# Antibody replacements against a viral crossover junction endodeoxyribonuclease

An isoleucine in a C-terminal loop marks this site, which also spans neighbouring strands and helices. The target is the crossover junction endodeoxyribonuclease of Sulfolobus islandicus rod-shaped virus 1, and the binder is an antibody Fv. All structures and outcomes here came from computation rather than experiment.

Target: MNIRQSGKYYEYKTLEILEKNGFKALRIPVSGTGKQALPDLIATKNNTIYPIEVKSTSKDVVTVRNFQIEKLFKFCEIFNFCECHPLVTVYYKKYKIVIVYELSQDVRTKEKIKFKYGINS

Starting Fv: VH: QVQLVQSGAEVKKPGASVKVSCKGSGYLFTSQFIHWVRQAPGQRLEWIGEIDPANDETKYNQKFKGRVTLTVDISASTAYMELSSLRSEDTAVYYCARLVKEPNSTGYLIWGQGTLVTVSS VL: DVVMTQSPLSLPVTPGEPASISCRSSQSLVDSDGDNDLNWYLQKPGQSPQLLIYGVSNRASGVPDRFSGSGSGTDFTLKISRVEAEDVGVYYCMQSFQLPFTFGQGTKVEIK

Co-folded model of the target and the binder:
């Protein structure tokens, strides 16, 4: 299996795009049988830290469960000395684009959260 | 912080072309579609088109197809709208806007300051 | 194209009094996920439109709680509970359900 055909391909792709846009970014590898709920990526820009959950889809929408975003908010709780803003990024395979979704506090009360590519023409 | 800054006002003769620039800063430029909307005096806001900055893919309002070209320069974080074969009825304020994605939403526009284009003989 | 119709088109108000603006779409704005793709903007004199409400009822950051939105399907309402002088301008509803994006005619709110 090459990197291009695995879920990690989209994490690397996202990291490339972030760095092209002035972010400093790091992929968090999952070690062995580790089960710590960590972000897929961490990025920084302008005194702000961004914990990031990376998704990919062949559809125009992806749905995530609350726990996948709650871990990002909990990660931010460590960083009370700077701004911390959770993100979800979605790689839409059909369009070969990464869209960034900034998460507000009000999504924390929802059981399912939908991320949409766009609008019908 | 996050800004879209447009080029200055233009005065053009009928038949000429105009190219309006829109520089984005403070966000991941390739993650948000850039939309263009115009407002002629006494007229409704009128959607012109959109561009995906990551892939240079465009969609145009059929009213303008053939006369409008949307482009981006990723390295400059700048989008451009070029409108050709200008007519007096093209006199309007032209806005660029970024489509901000919220979960459970198709998104909303956040607007630049606008560029007045005046077409007169 | 989805036609957006606002009423009234002109709304003179007395400061401190409530105001209400109606927006109707020519087709349902409920997407396949059940979300209503309707937004409200305020364009103050000489400025670009600024977001007030997205997704029918969600206030944008920094928007006072005197602004509220409601409705579903084809009928939507923006309410200002107590109009202030800074609220003057033209209010637009906008559908983000499909391209092209379309806007209502605008409702000019002014102090009488």
């Amino acid at each position: 299996m090459n990197i291009r055909q695995s879920g990690k391909y989209y994490e690397y792709k996202t990291l490339e795009i972030l760095e092209k846009n002035g972010f400093k970014a790091l992929r968090i590898p999952v070690s062995g049988t580790g089960k710590q709920a960590l972000p897929d990526l961490i990025a920084t820009k302008n005194n702000t830290i961004y914990p990031i959950e990376v998704k990919s889809t062949s559809k125009d929408v992806v749905t995530v469960r609350n726990f996948q975003i709650e871990k990002l908010f909990k990660f931010c709780e460590i960083f009370n000395f700077c701004e911390c803003h959770p993100l979800v990024t979605v790689y839409y395979k059909k369009y070969k684009i990464v869209i960034v979704y900034e998460l507000s506090q009000d999504v924390r009360t929802k059981e399912k959260i939908k991320f949409k590519y766009g609008i019908n023409s | 912080q996050v800004q879209l800054v447009q080029s200055g006002a233009e005065v053009k003769k009928p038949g000429a072309s105009v190219k309006v620039s829109c520089k984005g800063s403070g966000y991941l430029f390739t993650s948000q579609f850039i939309h263009w909307v115009r407002q002629a005096p006494g007229q409704r806001l009128e959607w012109i088109g959109e561009i995906d900055p990551a892939n240079d893919e465009t969609k145009y309002n059929q009213k303008f197809k053939g006369r409008v070209t949307l482009t981006v320069d990723i390295s400059a974080s700048t989008a451009y709208m070029e409108l050709s074969s200008l007519r007096s009825e093209d006199t309007a304020v032209y806005y660029c806007a970024r489509l901000v994605k919220e979960p459970n939403s198709t998104g909303y526009l956040i607007w630049g300051q606008g560029t007045l284009v005046t077409v007169s003989s | 194209d989805v036609v957006m119709t606002q009423s009234p088109l002109s709304l003179p108000v007395t400061p401190g009094e409530p105001a209400s603006i109606s927006c109707r779409s020519s087709q349902s704005l409920v997407d396949s996920d059940g979300d209503n793709d309707l937004n409200w903007y305020l364009q103050k004199p000489g400025q670009s439109p600024q977001l007030l409400i997205y997704g029918v009822s969600n206030r944008a950051s920094g928007v006072p709680d005197r602004f509220s939105g409601s409705g579903s399907g084809t009928d939507f309402t923006l309410k200002i509970s107590r109009v202030e002088a800074e609220d003057v301008g033209v209010y637009y509803c906008m559908q983000s359900f499909q391209l092209p994006f379309t806007f209502g005619q605008g409702t000019k709110v002014e102090i009488k």

H: and L: mark the binder's heavy and light chains, and unprefixed residues belong to the target. Numbering is sequential along each chain. The baseline is the best design so far, from which each mutant was made.

## 1. H:K101M

The CDR-H3 replacement H:K101M ranked far better than the start and became the baseline. The starting Fv could not be placed reliably on the target, so the lysine's contacts were unknown. Methionine lay against G118 and I119, where its flexible, nonpolar side chain may have offered a foothold.

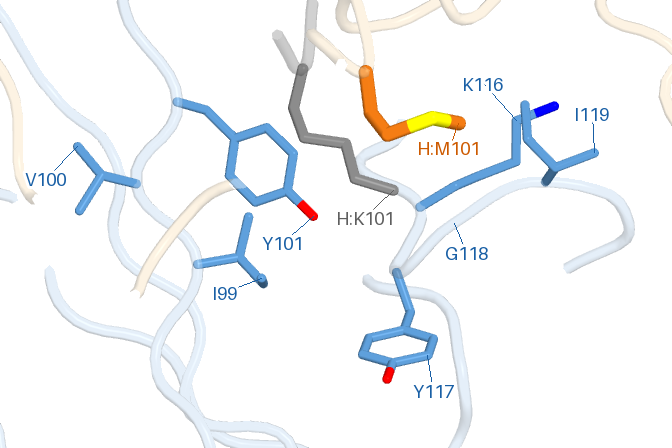
H:K101M near Y117, G118 and I119, with the old side chain gray, the new one orange and target residues blue. The close-ups each come from a single predicted structure, whose polar contacts are dashed; the discussion ignores those that don't recur across predictions.

## 2. H:N55Q

With H:N55Q in CDR-H2, predicted affinity was essentially unchanged, and the baseline stayed. Asparagine had only grazed Y95, whereas the longer glutamine rested on it and hydrogen-bonded to its backbone. The extra contact brought no evident benefit.

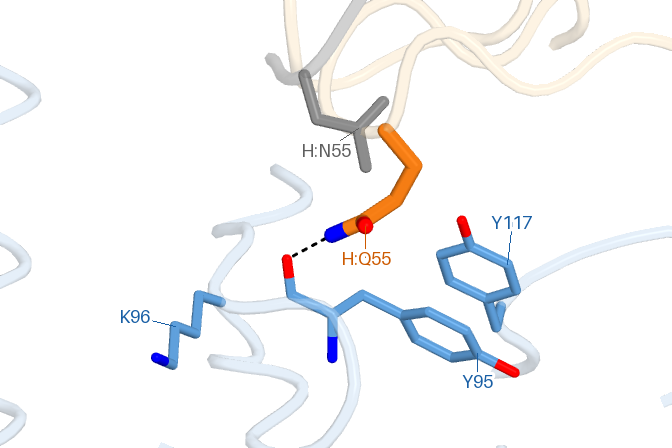
H:N55Q beside Y95, K96 and Y117.

## 3. H:T30I/H:M101K

H:T30I/H:M101K ranked slightly better and was carried forward. In CDR-H1, threonine had skimmed I17, N21, I97 and V98; isoleucine settled against N21 and F23. The restored lysine exchanged methionine's packing for a hydrogen bond to the Y117 backbone.

The pose shifted, taking H:L28 from I17, N21 and V100 to Y50, L87 and E102. Better packing by CDR-H1 may have made methionine dispensable, although H:T30I was not tested alone on this baseline.

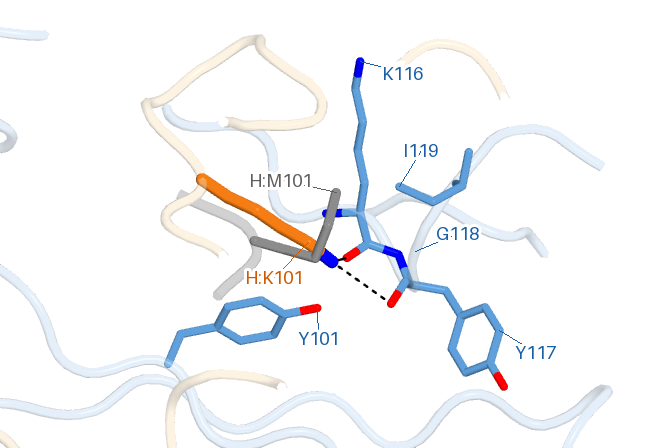
H:M101K beside Y117, G118 and I119.

## 4. H:K101E/L:L99V

Predicted affinity decreased with H:K101E/L:L99V, so neither replacement was kept. Glutamate lost the lysine's bond to Y117 and hardly reached K116. In CDR-L3, the shorter valine gave up leucine's packing on I119, while its backbone bonded to N120. Either loss could have outweighed the new contacts.

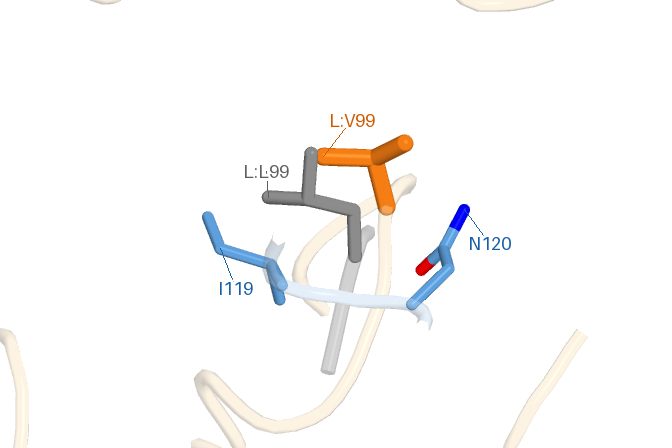
L:L99V next to I119 and N120.

## 5. H:D52L/H:S105E

A slight increase in predicted affinity made H:D52L/H:S105E the new baseline. In CDR-H2, aspartate had only brushed I97 and I99, while leucine packed against I99, plausibly a better match for this nonpolar strand. H:S105E in CDR-H3 swapped marginal contact with K116 for marginal contact with K110.

Elsewhere, H:E57 met I97 and the H:P103 backbone bonded to K110, while several CDR-H1 contacts lapsed. The gain cannot be assigned to either replacement alone.

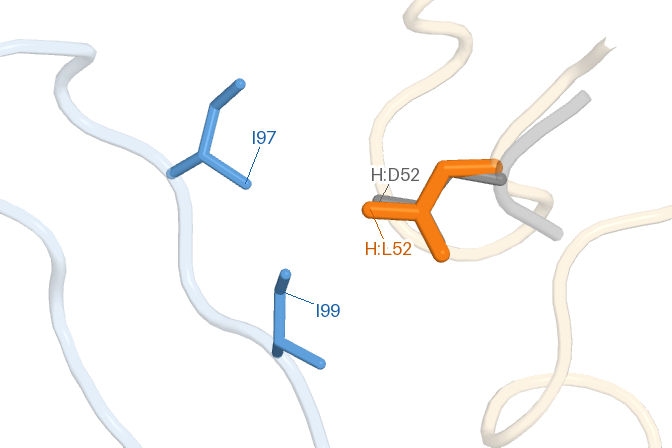
H:D52L beside I97 and I99.

## 6. H:F33H/L:S32L

H:F33H/L:S32L ranked about level with the baseline and was not retained. Neither ring at H:33 held a steady target contact. In CDR-L1, serine's hydrogen bonds to K116 and the S121 backbone gave way to leucine packing on S121. New contacts elsewhere, including a salt bridge from H:E105 to K110, may have compensated.

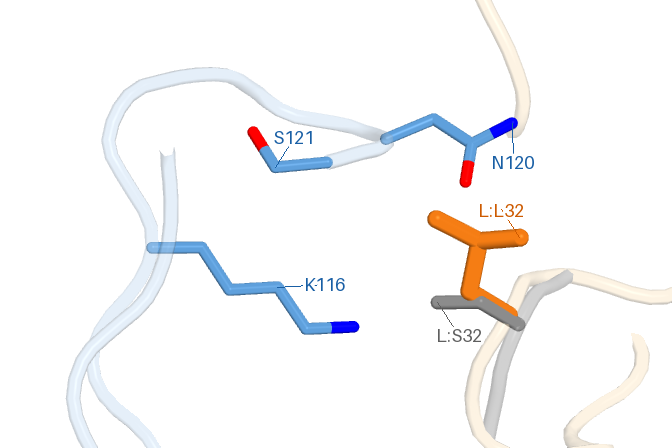
L:S32L with K116, N120 and S121.

## 7. H:P103M

The CDR-H3 mutant H:P103M ranked worse and was dropped. Proline had nestled against V107, I113 and F115, with a backbone hydrogen bond to K110. Methionine contacted V107, K110, I113 and K114 but lost F115 and that bond, and H:N104 released the K112 backbone. Proline's rigid ring probably helped shape the loop to this strand.

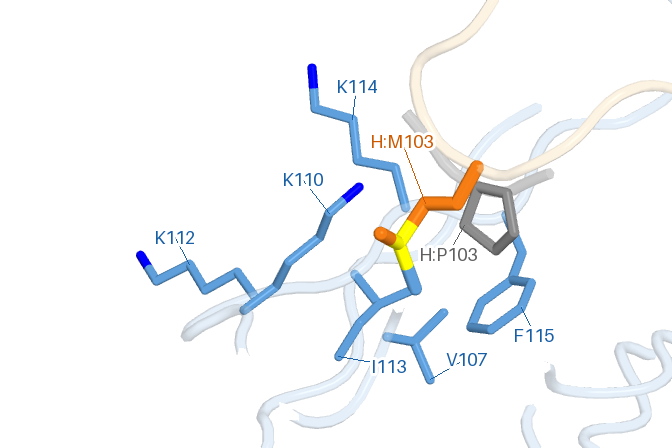
H:P103M among V107, K110, I113, K114 and F115.

## 8. H:F33M/L:S96I

Predicted affinity held roughly steady with H:F33M/L:S96I, leaving the baseline in place. Methionine, like phenylalanine, found no lasting partner. In CDR-L3, isoleucine packed against I119, which serine had scarcely reached. Meanwhile K116 gained a salt bridge to L:D31 and lost its bond to L:S32. More packing around I119 did not translate into a better rank.

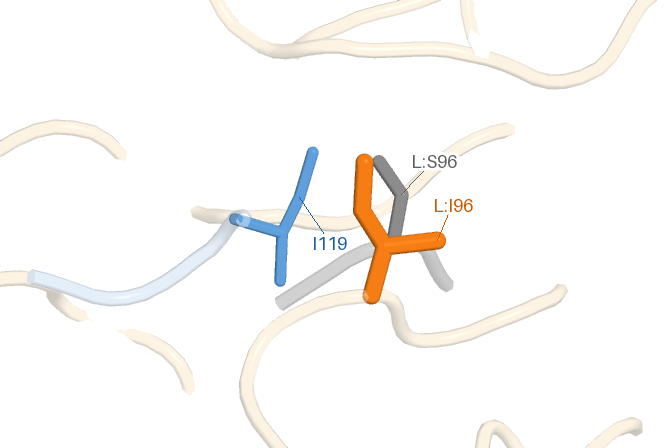
L:S96I next to I119.

## 9. H:N55K

H:N55K decreased predicted affinity and was discarded. In this baseline, asparagine lay on I97 and hydrogen-bonded to the V98 backbone. Lysine kept the I97 contact but bonded to the K96 backbone instead, while H:L52 left I99 and H:E57 left I97. The longer, charged side chain may have disturbed the fit of CDR-H2.

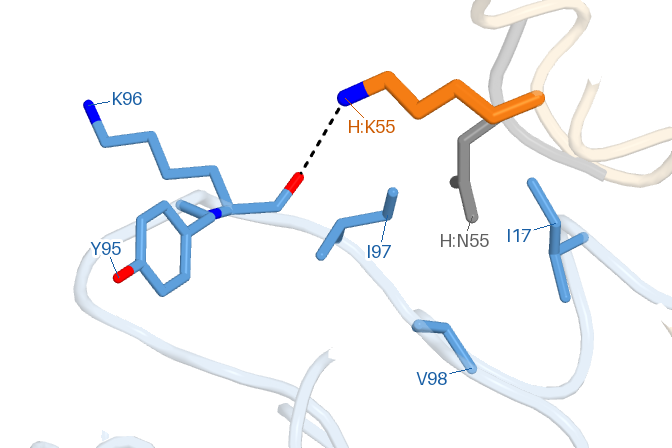
H:N55K alongside K96, I97 and V98.

## 10. H:E57Y/H:P103D

The pair H:E57Y/H:P103D ranked worse, and the baseline stood. Tyrosine preserved glutamate's packing on I97 and added a hydrogen bond to Y117. Aspartate formed a salt bridge with K110 but gave up proline's contacts with V107, I113 and F115, and H:N104 again lost K112. The resemblance to H:P103M suggests that removing proline was costly, although tyrosine's share was not isolated.

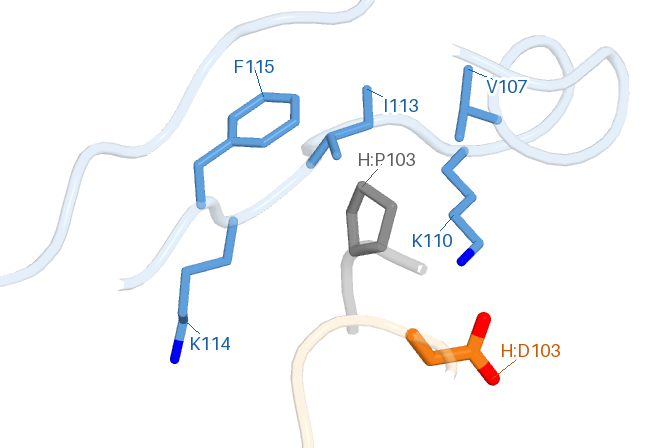
H:P103D among V107, K110, I113 and F115.

## 11. H:S31L

Predicted affinity decreased sharply with H:S31L in CDR-H1, which was rejected. Serine had made only glancing contact with V100 and E102, whereas leucine pressed against L18, F23 and V100. H:Y27 gained contacts too, but H:L28 lost L87, H:L52 lost I99 and H:N55 lost its bond to V98. Accommodating the larger side chain apparently displaced useful contacts in two loops.

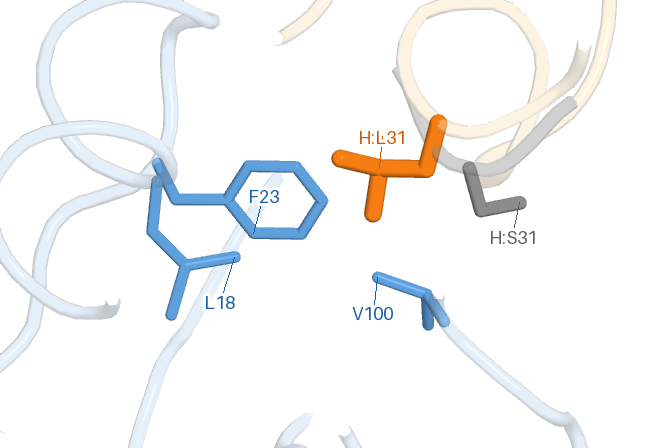
H:S31L near L18, F23 and V100, with the old binder laid onto the new pose.

## 12. L:D33Y

L:D33Y in CDR-L1 ranked about the same and was not adopted. Aspartate had formed salt bridges with K114 and K116; tyrosine instead lay against D60, V61 and K116. Aromatic packing may have offset the lost charge pairing, though heavy-chain contacts also changed.

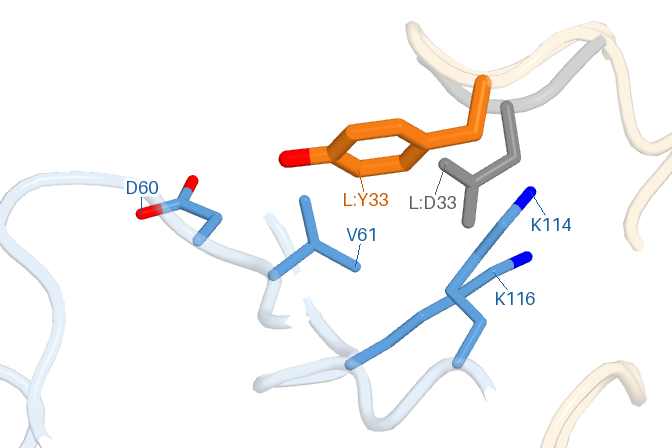
L:D33Y near D60, V61, K114 and K116, with the old binder superimposed on the new pose.

## 13. H:I30S/H:F33Q

H:I30S/H:F33Q ranked far worse and was set aside. Serine retained only a trace of isoleucine's packing on N21 and F23. Glutamine just reached G118, where phenylalanine had held no steady contact. CDR-H2 also lost contacts with I97, V98 and I99. Since earlier mutants had tolerated changes at H:33, losing isoleucine seems the likelier cause, but this pair cannot establish that.

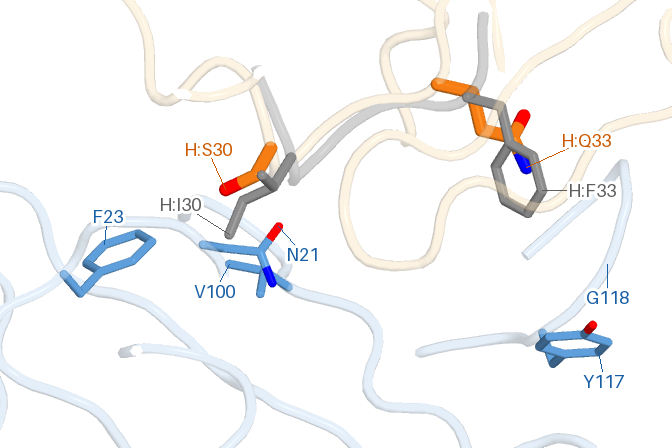
H:I30S/H:F33Q with N21, F23, V100, Y117 and G118.

## 14. H:L99H

Predicted affinity increased with H:L99H in CDR-H3, and it was kept. Leucine and histidine both only grazed I119, so direct contacts did not explain the gain. Elsewhere, H:S31 regained V100, H:F33 took over I99 from H:L52, and H:K101 bonded to the Y117 backbone, while CDR-H3 lost bonds to S104 and K110. An indirect effect on loop arrangement is possible.

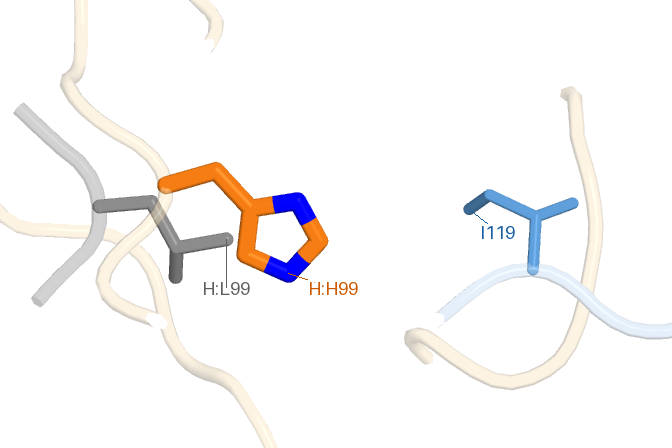
H:L99H next to I119.

## The best design

The best design carried H:T30I/H:D52L/H:L99H/H:S105E. It ranked far better than the start, and its interface was predicted with confidence.

Final Fv: VH: QVQLVQSGAEVKKPGASVKVSCKGSGYLFISQFIHWVRQAPGQRLEWIGEILPANDETKYNQKFKGRVTLTVDISASTAYMELSSLRSEDTAVYYCARHVKEPNETGYLIWGQGTLVTVSS VL: DVVMTQSPLSLPVTPGEPASISCRSSQSLVDSDGDNDLNWYLQKPGQSPQLLIYGVSNRASGVPDRFSGSGSGTDFTLKISRVEAEDVGVYYCMQSFQLPFTFGQGTKVEIK

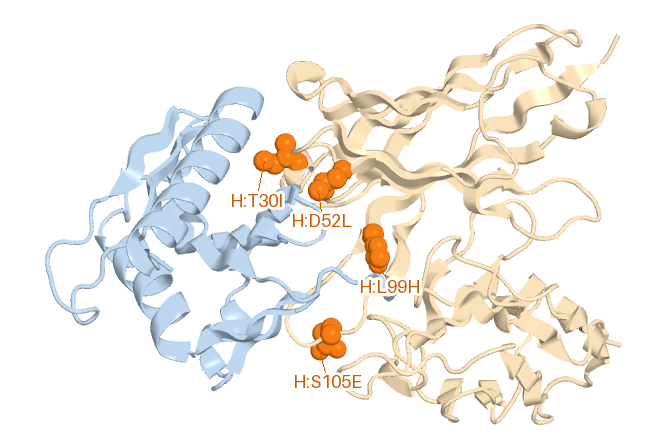
The final complex, with the target pale blue, the binder pale orange and side chains that differ from the start as orange spheres.

## What this target wants from a binder

The predictions favored nonpolar side chains at specific places: H:I30 against N21 and F23, H:L28 on L87, and H:P103 against V107, I113 and F115. L:L99 and L:F101 covered I119, while I99 was met by H:F33 or H:L52, depending on the design. Histidine was preferred to leucine at H:99, for reasons that remained unclear.

Polar residues completed the modelled interface. H:N55, H:K101 and H:N104 hydrogen-bonded to the target backbone, and L:D37 and the L:F97 backbone held N120. The aspartates L:D31, L:D33 and L:D35 paired with K116, and L:D33 also with K114, although tyrosine was tolerated there.

The predictions favored keeping H:31 small and avoiding lysine at H:55 or the loss of proline at H:103. With less certainty, because the replacements came in pairs, they also argued against shrinking H:I30 or L:L99 and against glutamate at H:101. A new local contact was of little predicted value when neighbouring loops lost theirs.